# Shaping a minibinder against a Paenibacillaceae glycosyltransferase

A phenylalanine in a loop near the N-terminus distinguishes this site on a Paenibacillaceae glycosyltransferase. Side chains from the first and fourth helices of a 72-residue minibinder gather around its ring.

Target sequence: MRILFTYFVPSGGVETLNRTRCIALRQIGIEGHLLYLHDGAGRQNIRDIPLFITNYDVDIVNILNTYRYDAIVTVCDHLMLQRLRGLGYGGPILYDAQGYGSREAAVGTLHAASFFVRMYGNAVLAQPSSHMLELINGVFPDFPRFFLQNIVDKTLFHYRPAPWLNPTNAPILAWVGRIEPNKNWQLFLELGAALAQRYPLLQLWMFEDPNISEPWQRAAFEATVHTLGLQDRLRLFPNIPHDHMPYYYSAIGDSGGLLVSTSHVEGFGYAVAEAAACRCPVLSTDSDGVRNTIMHNITGKLIPPDLNSGVQEAISLIEDSALRTAIRLQGENYVQENFSAARYASDFHNVLVALGIRPPG

Starting binder: MEELEKLIEYLLKNYDEDIKENKKVVKEFLEENKDEFDPDLVDLILKYIEESSDNDPEVVIQLIVMLLALAV

Co-folded model of the target and the binder:
Amino acid sequence: MRILFTYFVPSGGVETLNRTRCIALRQIGIEGHLLYLHDGAGRQNIRDIPLFITNYDVDIVNILNTYRYDAIVTVCDHLMLQRLRGLGYGGPILYDAQGYGSREAAVGTLHAASFFVRMYGNAVLAQPSSHMLELINGVFPDFPRFFLQNIVDKTLFHYRPAPWLNPTNAPILAWVGRIEPNKNWQLFLELGAALAQRYPLLQLWMFEDPNISEPWQRAAFEATVHTLGLQDRLRLFPNIPHDHMPYYYSAIGDSGGLLVSTSHVEGFGYAVAEAAACRCPVLSTDSDGVRNTIMHNITGKLIPPDLNSGVQEAISLIEDSALRTAIRLQGENYVQENFSAARYASDFHNVLVALGIRPPG
Amino acid sequence: MEELEKLIEYLLKNYDEDIKENKKVVKEFLEENKDEFDPDLVDLILKYIEESSDNDPEVVIQLIVMLLALAV
């Protein structure tokens, strides 16, 4: 059985999703192929998966005729559904609804996409976050739709004690992101300043990619650090390799501290899920995709994006040792059980069976 | 329609180069053609242009996704 996954470029969270699901599906005898319309930096991550990079109709027709795909999954590109039909593909097409920039843009885009999906497609895939679930059910109430969790690699993301990273045993308030408006670094710094009044030894750790930040955002960030008096508490970690992050997440969890996610919008929320997999307790604003991992007071904490709620819930997560221990263990177990390659492969197989694409057994 | 498809192809080919210029090209296209599209969607895209990074290639990919909502 062969399935083609297509997107604009091999970049961002969609590159991670497409690559990891091809690897997962291989374990149940499904050969995944990748089609990107233009090259991108994420190509370097792709190994041992058939990869095609082209936006020419003649090349796409040749690929379709050579491999005779049992299904095609098109991410966020409703015009590609019409294009594939025009190029002679008669098999099932699934539209995979991923990120759209904002909740309002998602509403508008999915309504526009609905005409093309109903005309040329066979099903919708999406993540089971509460906002996406409501939106997809509202736009496609009478159309096949399925909700699948992304994959977190548990061979990489699991608890790995790293006491050498925190030799003073200070409590750590941590953040992962880029210094840009969506990531809301301002709220993190304000939380840090407020919590520092209660916890004199508190340290702030920020994991960032400085190559992407704007000069005006960097300047505002530096000014805010100074204004809040955080210079001696803040440590920046630029460009930490992704396979080293499990040690940092484990050290944060062991410090008595937590990771704070302050984003306005997240797709899946990989950083939140990866931290939880390493027994790092997470406090998160309700940025949509974080609800894939965070159930309030069970696997982490959800807050409105306001300082007082954040301070109150952070104190609870630091000082309530029974709740903290439960969240650390339940968060780890939840990610290992629900974001596994095996669970994704099983769920995707059930989608195919429901659509009559693969015979049972 | 044909002009929108040409814009999307341009953005796709240049998505990881000069992000600020790509945002400017999209802004100019929308301002020149605003009467052809849903005004609420145009306003959302223009707001995203104002608020988004000038250095992140994912912004251009996101603009492509949002521009597809204008295709009818």
């Amino acid at each position: 059985m062969r399935i083609l996954f297509t997107y604009f470029v091999p970049s961002g969270g969609v590159e991670t999703l497409n690559r990891t699901r091809c690897i997962a599906l291989r374990q149940i005898g499904i050969e995944g192929h990748l089609l990107y319309l233009h090259d991108g930096a994420g190509r370097q991550n792709i190994r041992d998966i058939p990869l095609f990079i082209t936006n020419y109709d003649v090349d796409i027709v040749n690929i379709l005729n050579t491999y005779r795909y049992d299904a095609i999954v098109t991410v966020c590109d409703h015009l590609m559904l019409q294009r594939l039909r025009g190029l002679g593909y008669g098999g099932p097409i699934l539209y995979d609804a991923q990120g759209y920039g904002s909740r309002e843009a998602a509403v508008g885009t999915l309504h526009a996409a609905s005409f093309f999906v109903r005309m040329y497609g066979n099903a919708v895939l999406a993540q089971p976050s509460s906002h996406m679930l409501e939106l997809i059910n509202g736009v496609f109430p009478d159309f096949p739709r399925f909700f699948l969790q992304n994959i977190v690699d548990k061979t990489l993301f699991h608890y790995r004690p790293a006491p050498w990273l925190n030799p003073t045993n200070a409590p750590i308030l941590a953040w992962v992101g880029r210094i840009e408006p969506n990531k809301n670094w301002q709220l993190f710094l304000e939380l840090g300043a407020a919590l520092a009044q209660r916890y004199p030894l508190l340290q702030l750790w920020m994991f960032e990619d400085p190559n992407i930040s704007e000069p005006w955002q960097r300047a505002a960030f530096e000014a805010t650090v100074h204004t809040l008096g955080l210079q001696d508490r803040l440590r920046l970690f630029p460009n930490i390799p992704h396979d080293h992050m499990p040690y940092y997440y484990s050290a944060i969890g062991d410090s008595g501290g937590l990771l704070v996610s302050t984003s306005h919008v997240e797709g899946f929320g990989y950083a939140v899920a990866e931290a939880a997999a390493c027994r790092c307790p997470v406090l998160s604003t309700d940025s949509d995709g974080v609800r894939n991992t965070i159930m309030h007071n069970i696997t982490g904490k959800l807050i409105p994006p306001d300082l007082n709620s954040g301070v109150q819930e952070a104190i609870s997560l630091i000082e309530d040792s029974a709740l903290r221990t439960a969240i650390r263990l339940q968060g780890e177990n939840y990610v290992q059980e629900n974001f596994s390659a095996a669970r994704y492969a099983s769920d995707f197989h059930n989608v195919l069976v429901a659509l009559g694409i693969r015979p049972p057994g | 329609m044909e002009e929108l498809e040409k814009l999307i192809e341009y953005l796709l080919k240049n998505y990881d180069e000069d992000i600020k210029e790509n945002k400017k090209v999209v802004k100019e296209f929308l301002e020149e053609n605003k009467d052809e599209f849903d005004p609420d969607l145009v306003d959302l895209i223009l707001k995203y242009i104002e608020e988004s990074s000038d250095n992140d290639p994912e912004v251009v990919i996101q603009l492509i996704v949002m521009l597809l909502a204008l295709a009818v």

Nothing here is measured: the structures are computed, and each change in binding reflects a prediction model's assessment of the interface. Each design is made from, and compared with, the best design so far.

## The C-terminus and helices 3 and 4

The first design, A71→I, replaces a binder alanine in the terminal loop that rests against target L79. Predicted affinity goes up, and the replacement is kept. Isoleucine meets the same leucine, and probably covers more of its nonpolar surface.

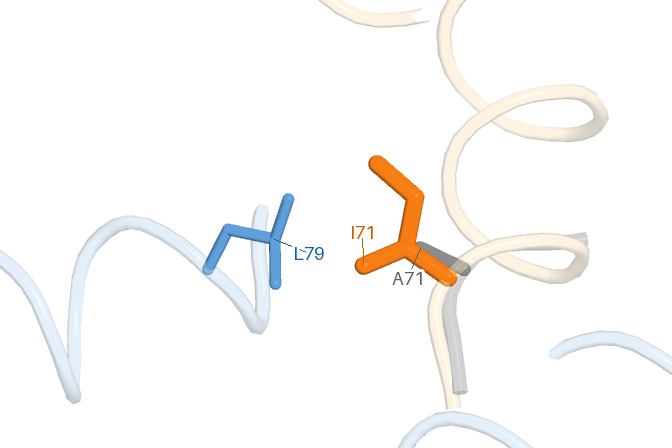
A71→I beside target L79, with the old side chain in gray, the new one in orange and target residues in blue. Throughout, dashed lines are the polar contacts of just the one model drawn; some don't hold up in repeat predictions, and the text doesn't count them.

I61→A alters a helix 4 residue that lies against target Y7 and V9. In the model it seems to hurt binding badly, and I61 stays. Alanine hardly reaches either residue, and binder contacts with target H38, G40 and S213 disappear despite gains at S11 and G12. The larger side chain likely helps seat the helix.

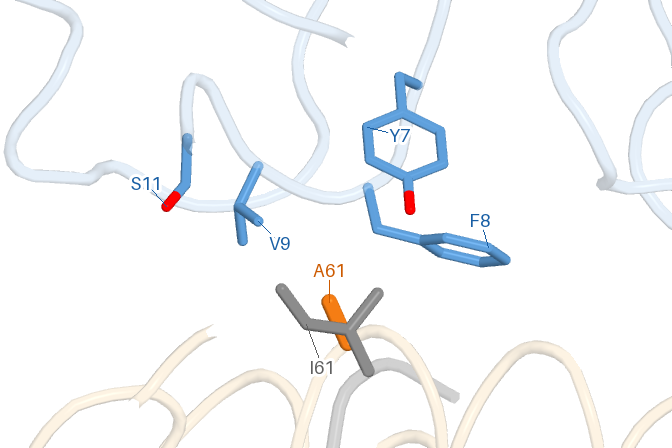
I61→A with target Y7, F8, V9 and S11.

Consider L44→W, at a helix 3 leucine that touches target E104. It is predicted to worsen binding greatly and is discarded. Tryptophan still meets E104, and binder S53 gains a hydrogen bond to the target backbone, but binder Q62 loses target G101 and binder V65 loses target F8. The bulky ring may displace helix 4.

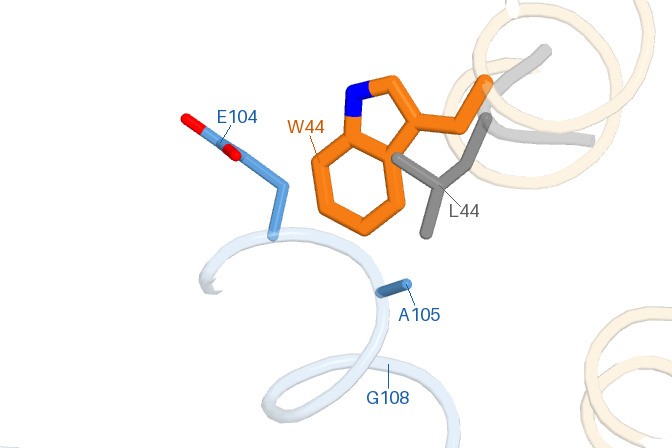
L44→W with target E104, A105 and G108.

M66→K + L68→Q changes two helix 4 positions. M66 only grazes target A105 and T109, while L68 lies against target F8, D77 and L79 and makes a backbone hydrogen bond with H78. Modelled in the complex, the variant is seemingly a stronger binder, and both replacements carry forward. K66 hydrogen-bonds to the backbone of target Y100, and Q68 adds a hydrogen bond to D77 while retaining F8, H78 and L79. These new polar pairings may outweigh a lost hydrogen bond between binder E58 and target S11, though this design cannot divide the credit.

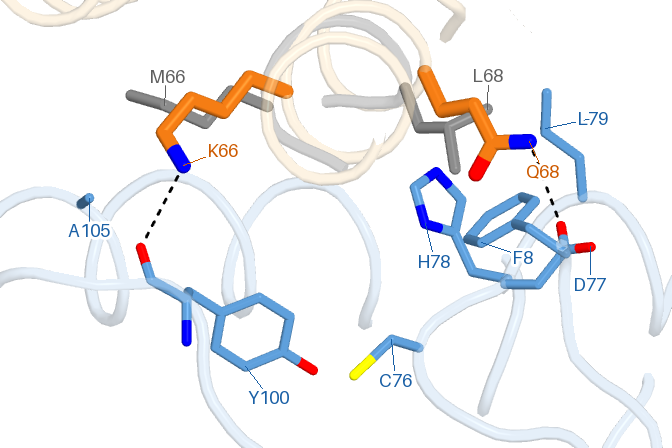
M66→K + L68→Q with target F8, D77, H78, L79 and Y100 among the surrounding residues.

## Both ends of helix 4

D56→M + E58→L replaces two acidic binder residues. D56, in the preceding loop, forms a salt bridge with target R178 and touches I212, while E58 in helix 4 skims target Y7. Where both replacements are made, predicted affinity falls steeply, so neither is kept. M56 touches R178 without pairing with its charge, and L58 only brushes target S11 and G12. Losing the salt bridge is a plausible cause, but the two effects are not separated.

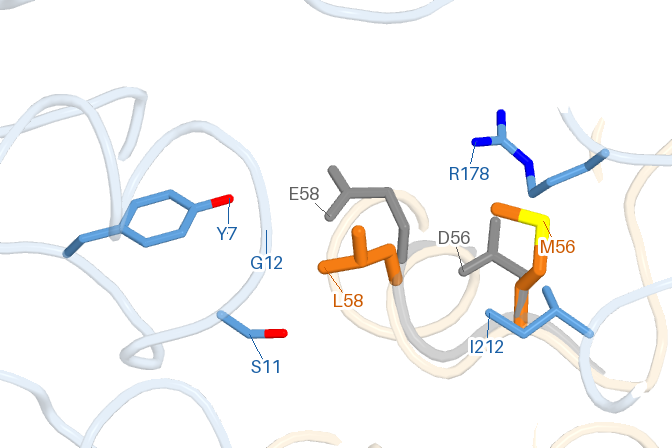
D56→M + E58→L with target Y7, S11, G12, R178 and I212.

Q68→Y replaces the binder glutamine that hydrogen-bonds to target D77 and sits against F8 and L79. The prediction, in short, is much worse binding, and Q68 remains. Tyrosine touches the same residues but makes no hydrogen bond to D77. Its rigid ring probably cannot place a donor where the flexible amide does.

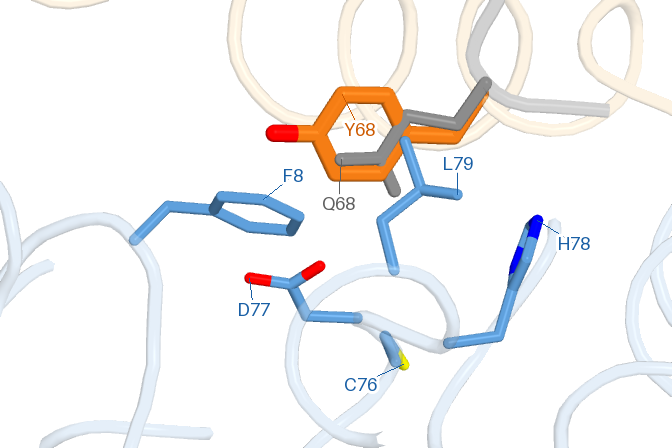
Q68→Y with target F8, C76, D77, H78 and L79.

A69→Q lengthens a helix 4 side chain that rests on target T109. Predicted affinity goes down, and the alanine is retained. Glutamine hydrogen-bonds to T109 and reaches target A112, but binder L41 loses target G108. The longer side chain may push the surfaces apart, costing more than its hydrogen bond supplies.

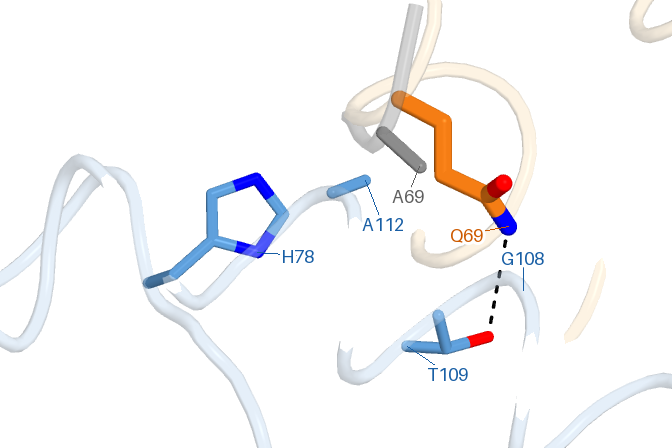
A69→Q with target H78, G108, T109 and A112.

## Around target F8

L12→E puts a charge in binder helix 1, where leucine contacts target F8, L37 and H38. The replacement seems to hurt modelled binding severely and is dropped. Glutamate stays against H38, with a backbone hydrogen bond, and also bonds to the target's N55, but it leaves F8 and L37. Those polar contacts apparently cannot make up for the lost hydrophobic ones.

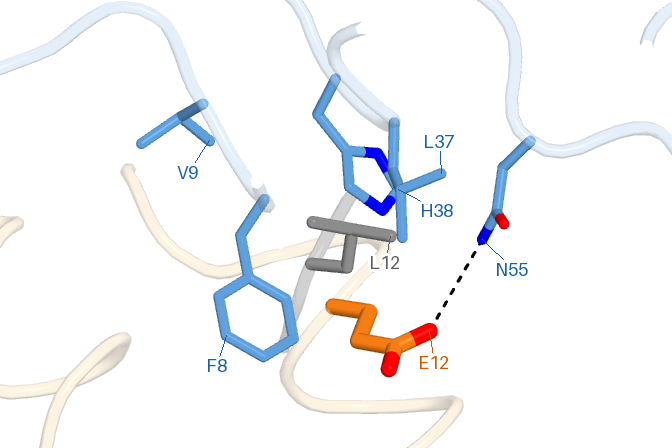
L12→E with target F8, V9, L37, H38 and N55.

Next consider V65→I, at a helix 4 valine that touches target F8 and Y100. It is predicted to improve binding and joins the best design so far. Isoleucine keeps both aromatic partners and also reaches target C76, while binder Q62 gains a hydrogen bond to the backbone of target G99. The extra carbon likely fills spare room in a nonpolar pocket.

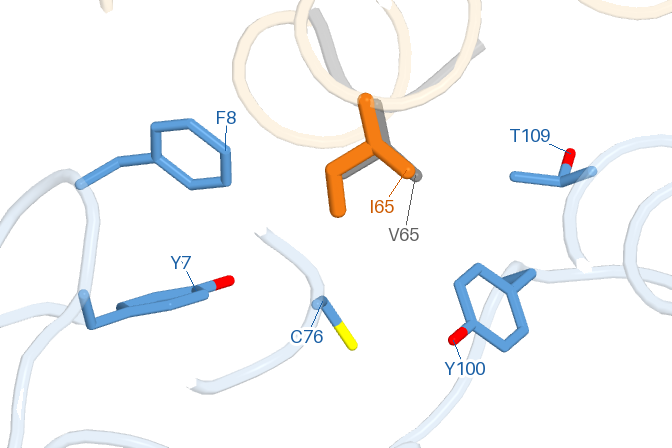
V65→I with target Y7, F8, C76, Y100 and T109.

## The edges of the interface

L41→M changes a helix 3 leucine lying over target G108. The modelled variant is seemingly no different as a binder, and L41 stays. Methionine makes only glancing contact with G108 and T109, suggesting that a close fit here contributes little.

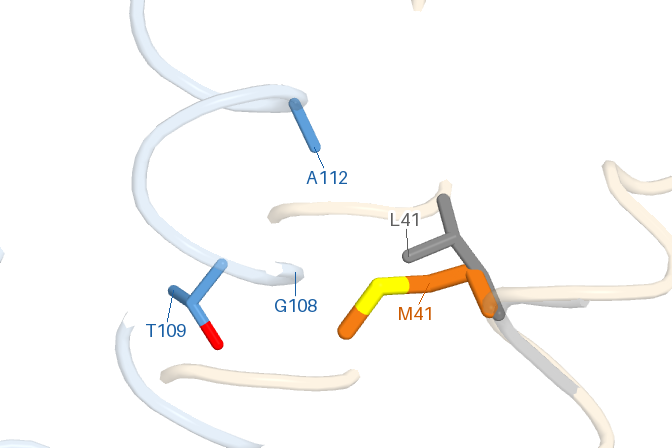
L41→M with target G108, T109 and A112.

D18→N + N55→T alters two binder loop residues. D18 has no consistent target partner, while N55 touches target I212 and hydrogen-bonds to the backbone of S213. With this pair, predicted affinity is essentially preserved, and neither replacement is adopted. N18 also lacks a steady partner, and T55 keeps I212 but loses the hydrogen bond, which therefore appears dispensable.

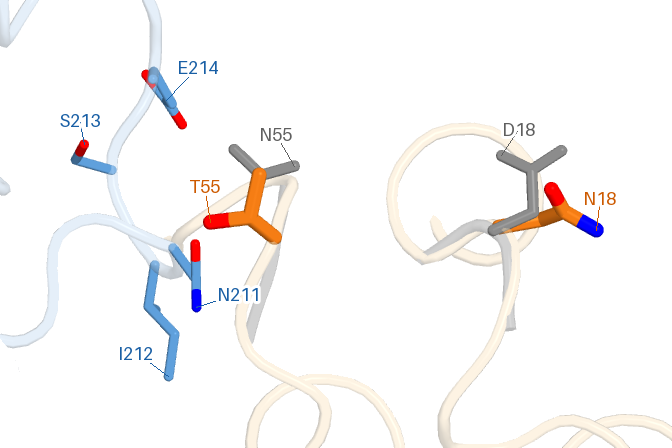
The D18→N + N55→T design, with target N211, I212, S213 and E214.

D54→E extends a binder loop residue that makes a backbone hydrogen bond with target E214. The computed result is likely no change, so D54 remains. The hydrogen bond survives, and the new carboxylate lies near that of E214. Any repulsion seems to cost little, perhaps because solvent screens it.

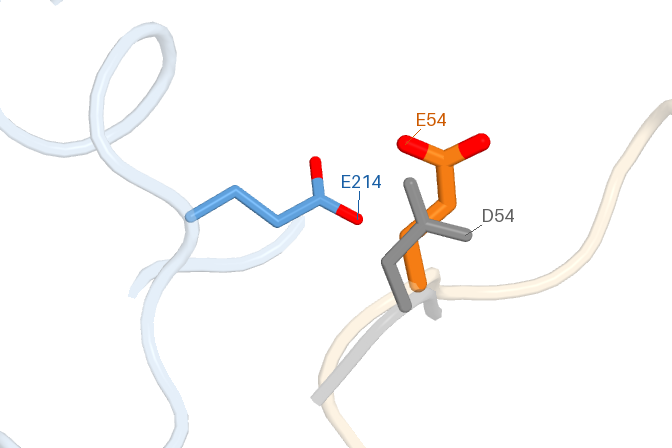
D54→E beside target E214.

## Helix 1 and the central contacts

L12→P + K13→R changes neighbors in binder helix 1, where L12 contacts target F8, L37 and H38, and K13 touches H38. Predicted affinity goes down, and the pair is rejected. Both new residues touch H38, but proline gives up F8 and L37, as glutamate did, and may also distort the helix. Position 12 is the likelier cause, although the effect of R13 is not isolated.

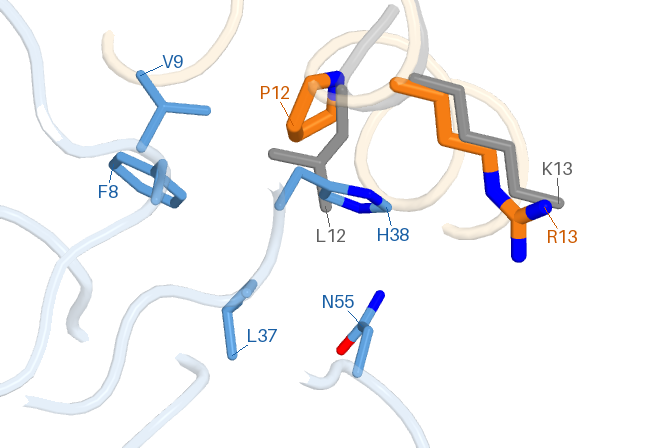
L12→P + K13→R with target F8, V9, L37, H38 and N55.

Q68→L restores the binder's original leucine in place of the glutamine bonded to target D77. This seems to hurt predicted binding, and Q68 is kept. Leucine maintains the contacts with target F8, H78 and L79 but cannot hydrogen-bond to D77, and binder Q62 and K66 both lose target Y100. Together with the tyrosine result, this suggests that the D77 bond matters and that Q68 contributed to the earlier paired gain.

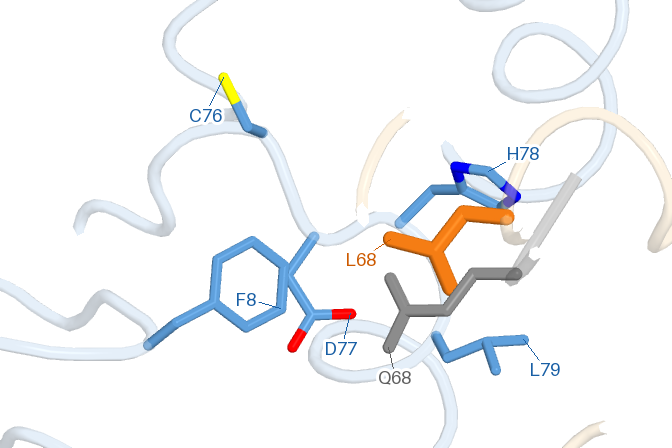
Q68→L with target F8, C76, D77, H78 and L79.

Consider L44→I + I64→V, where L44 in binder helix 3 now touches target A105 and I64 in helix 4 touches target F8. The pair is predicted to leave binding about the same and is not carried forward. I44 meets E104 and A105, and V64 still reaches F8. Both positions appear to tolerate modest aliphatic changes, at least in combination.

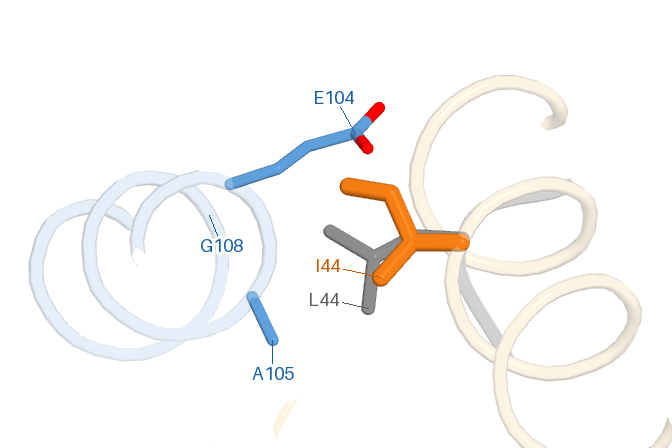
L44→I with target E104, A105 and G108.

I65→T places a smaller, polar residue where binder isoleucine contacts target F8, C76 and Y100. Modelled in the complex, the variant is seemingly a far weaker binder, so I65 stays. Threonine retains only Y100, and binder L44 loses target A105. Threonine is close to valine in shape, so its hydroxyl, as well as its shorter reach, probably suits this pocket poorly.

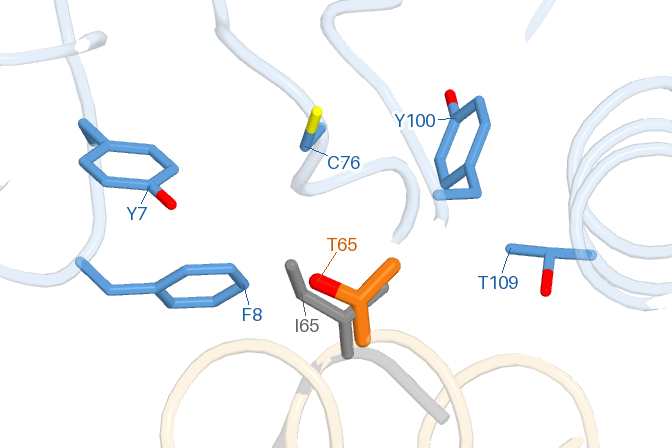
I65→T with target Y7, F8, C76, Y100 and T109.

D56→L + K66→T replaces the binder aspartate paired with target R178 and the lysine bonded to the backbone of target Y100. Where both are changed, predicted affinity declines, and neither replacement is kept. L56 lies against target R178, E180 and I212 without a salt bridge, while T66 scarcely reaches A105 and T109. Binder Q62 also loses its bond to target G99. Any of these polar losses could explain the decline.

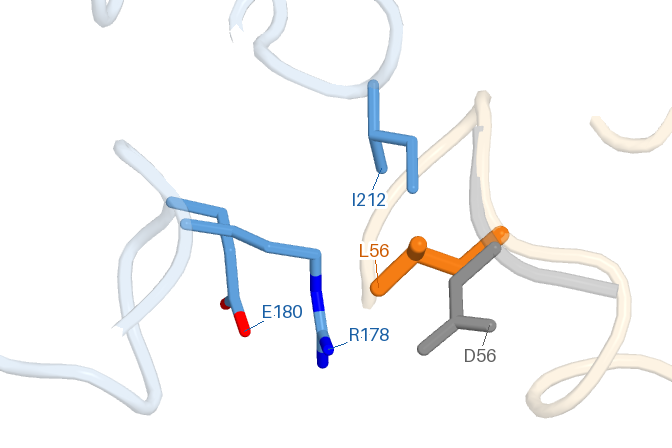
D56→L with target R178, E180 and I212.

## What the target wants from a binder

The best design overall carries V65→I + M66→K + L68→Q + A71→I. Its modelled interface is confident, and it is predicted to bind far better than the starting design.

Final binder: MEELEKLIEYLLKNYDEDIKENKKVVKEFLEENKDEFDPDLVDLILKYIEESSDNDPEVVIQLIIKLQALIV

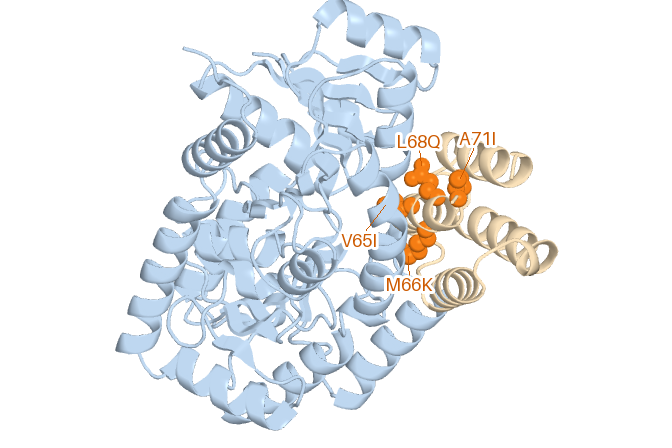
The final complex, with the target in pale blue, the binder in pale orange and side chains that differ from the start as orange spheres.

The predictions favor a well-filled hydrophobic center. Binder L12 covers target F8 and L37, I61 sits against V9, and I65 fits among F8, C76 and Y100. At the C-terminus, isoleucine at binder position 71 suits target L79 better than alanine does.

Around this center, they favor specific polar pairings, most clearly glutamine at binder position 68 for target D77. Binder K66, bonded to the Y100 backbone, and D56, paired with R178, also look worth keeping, although each was only changed alongside another residue.

The changes to avoid, according to the predictions, are shrinking binder position 61, making 12 or 65 polar, putting tryptophan at 44 or tyrosine at 68, and lengthening the alanine at 69. Positions 18, 41, 54, 55 and 64 appear to tolerate the conservative replacements tried. An added hydrogen bond is not enough when it comes at the expense of nearby nonpolar contact.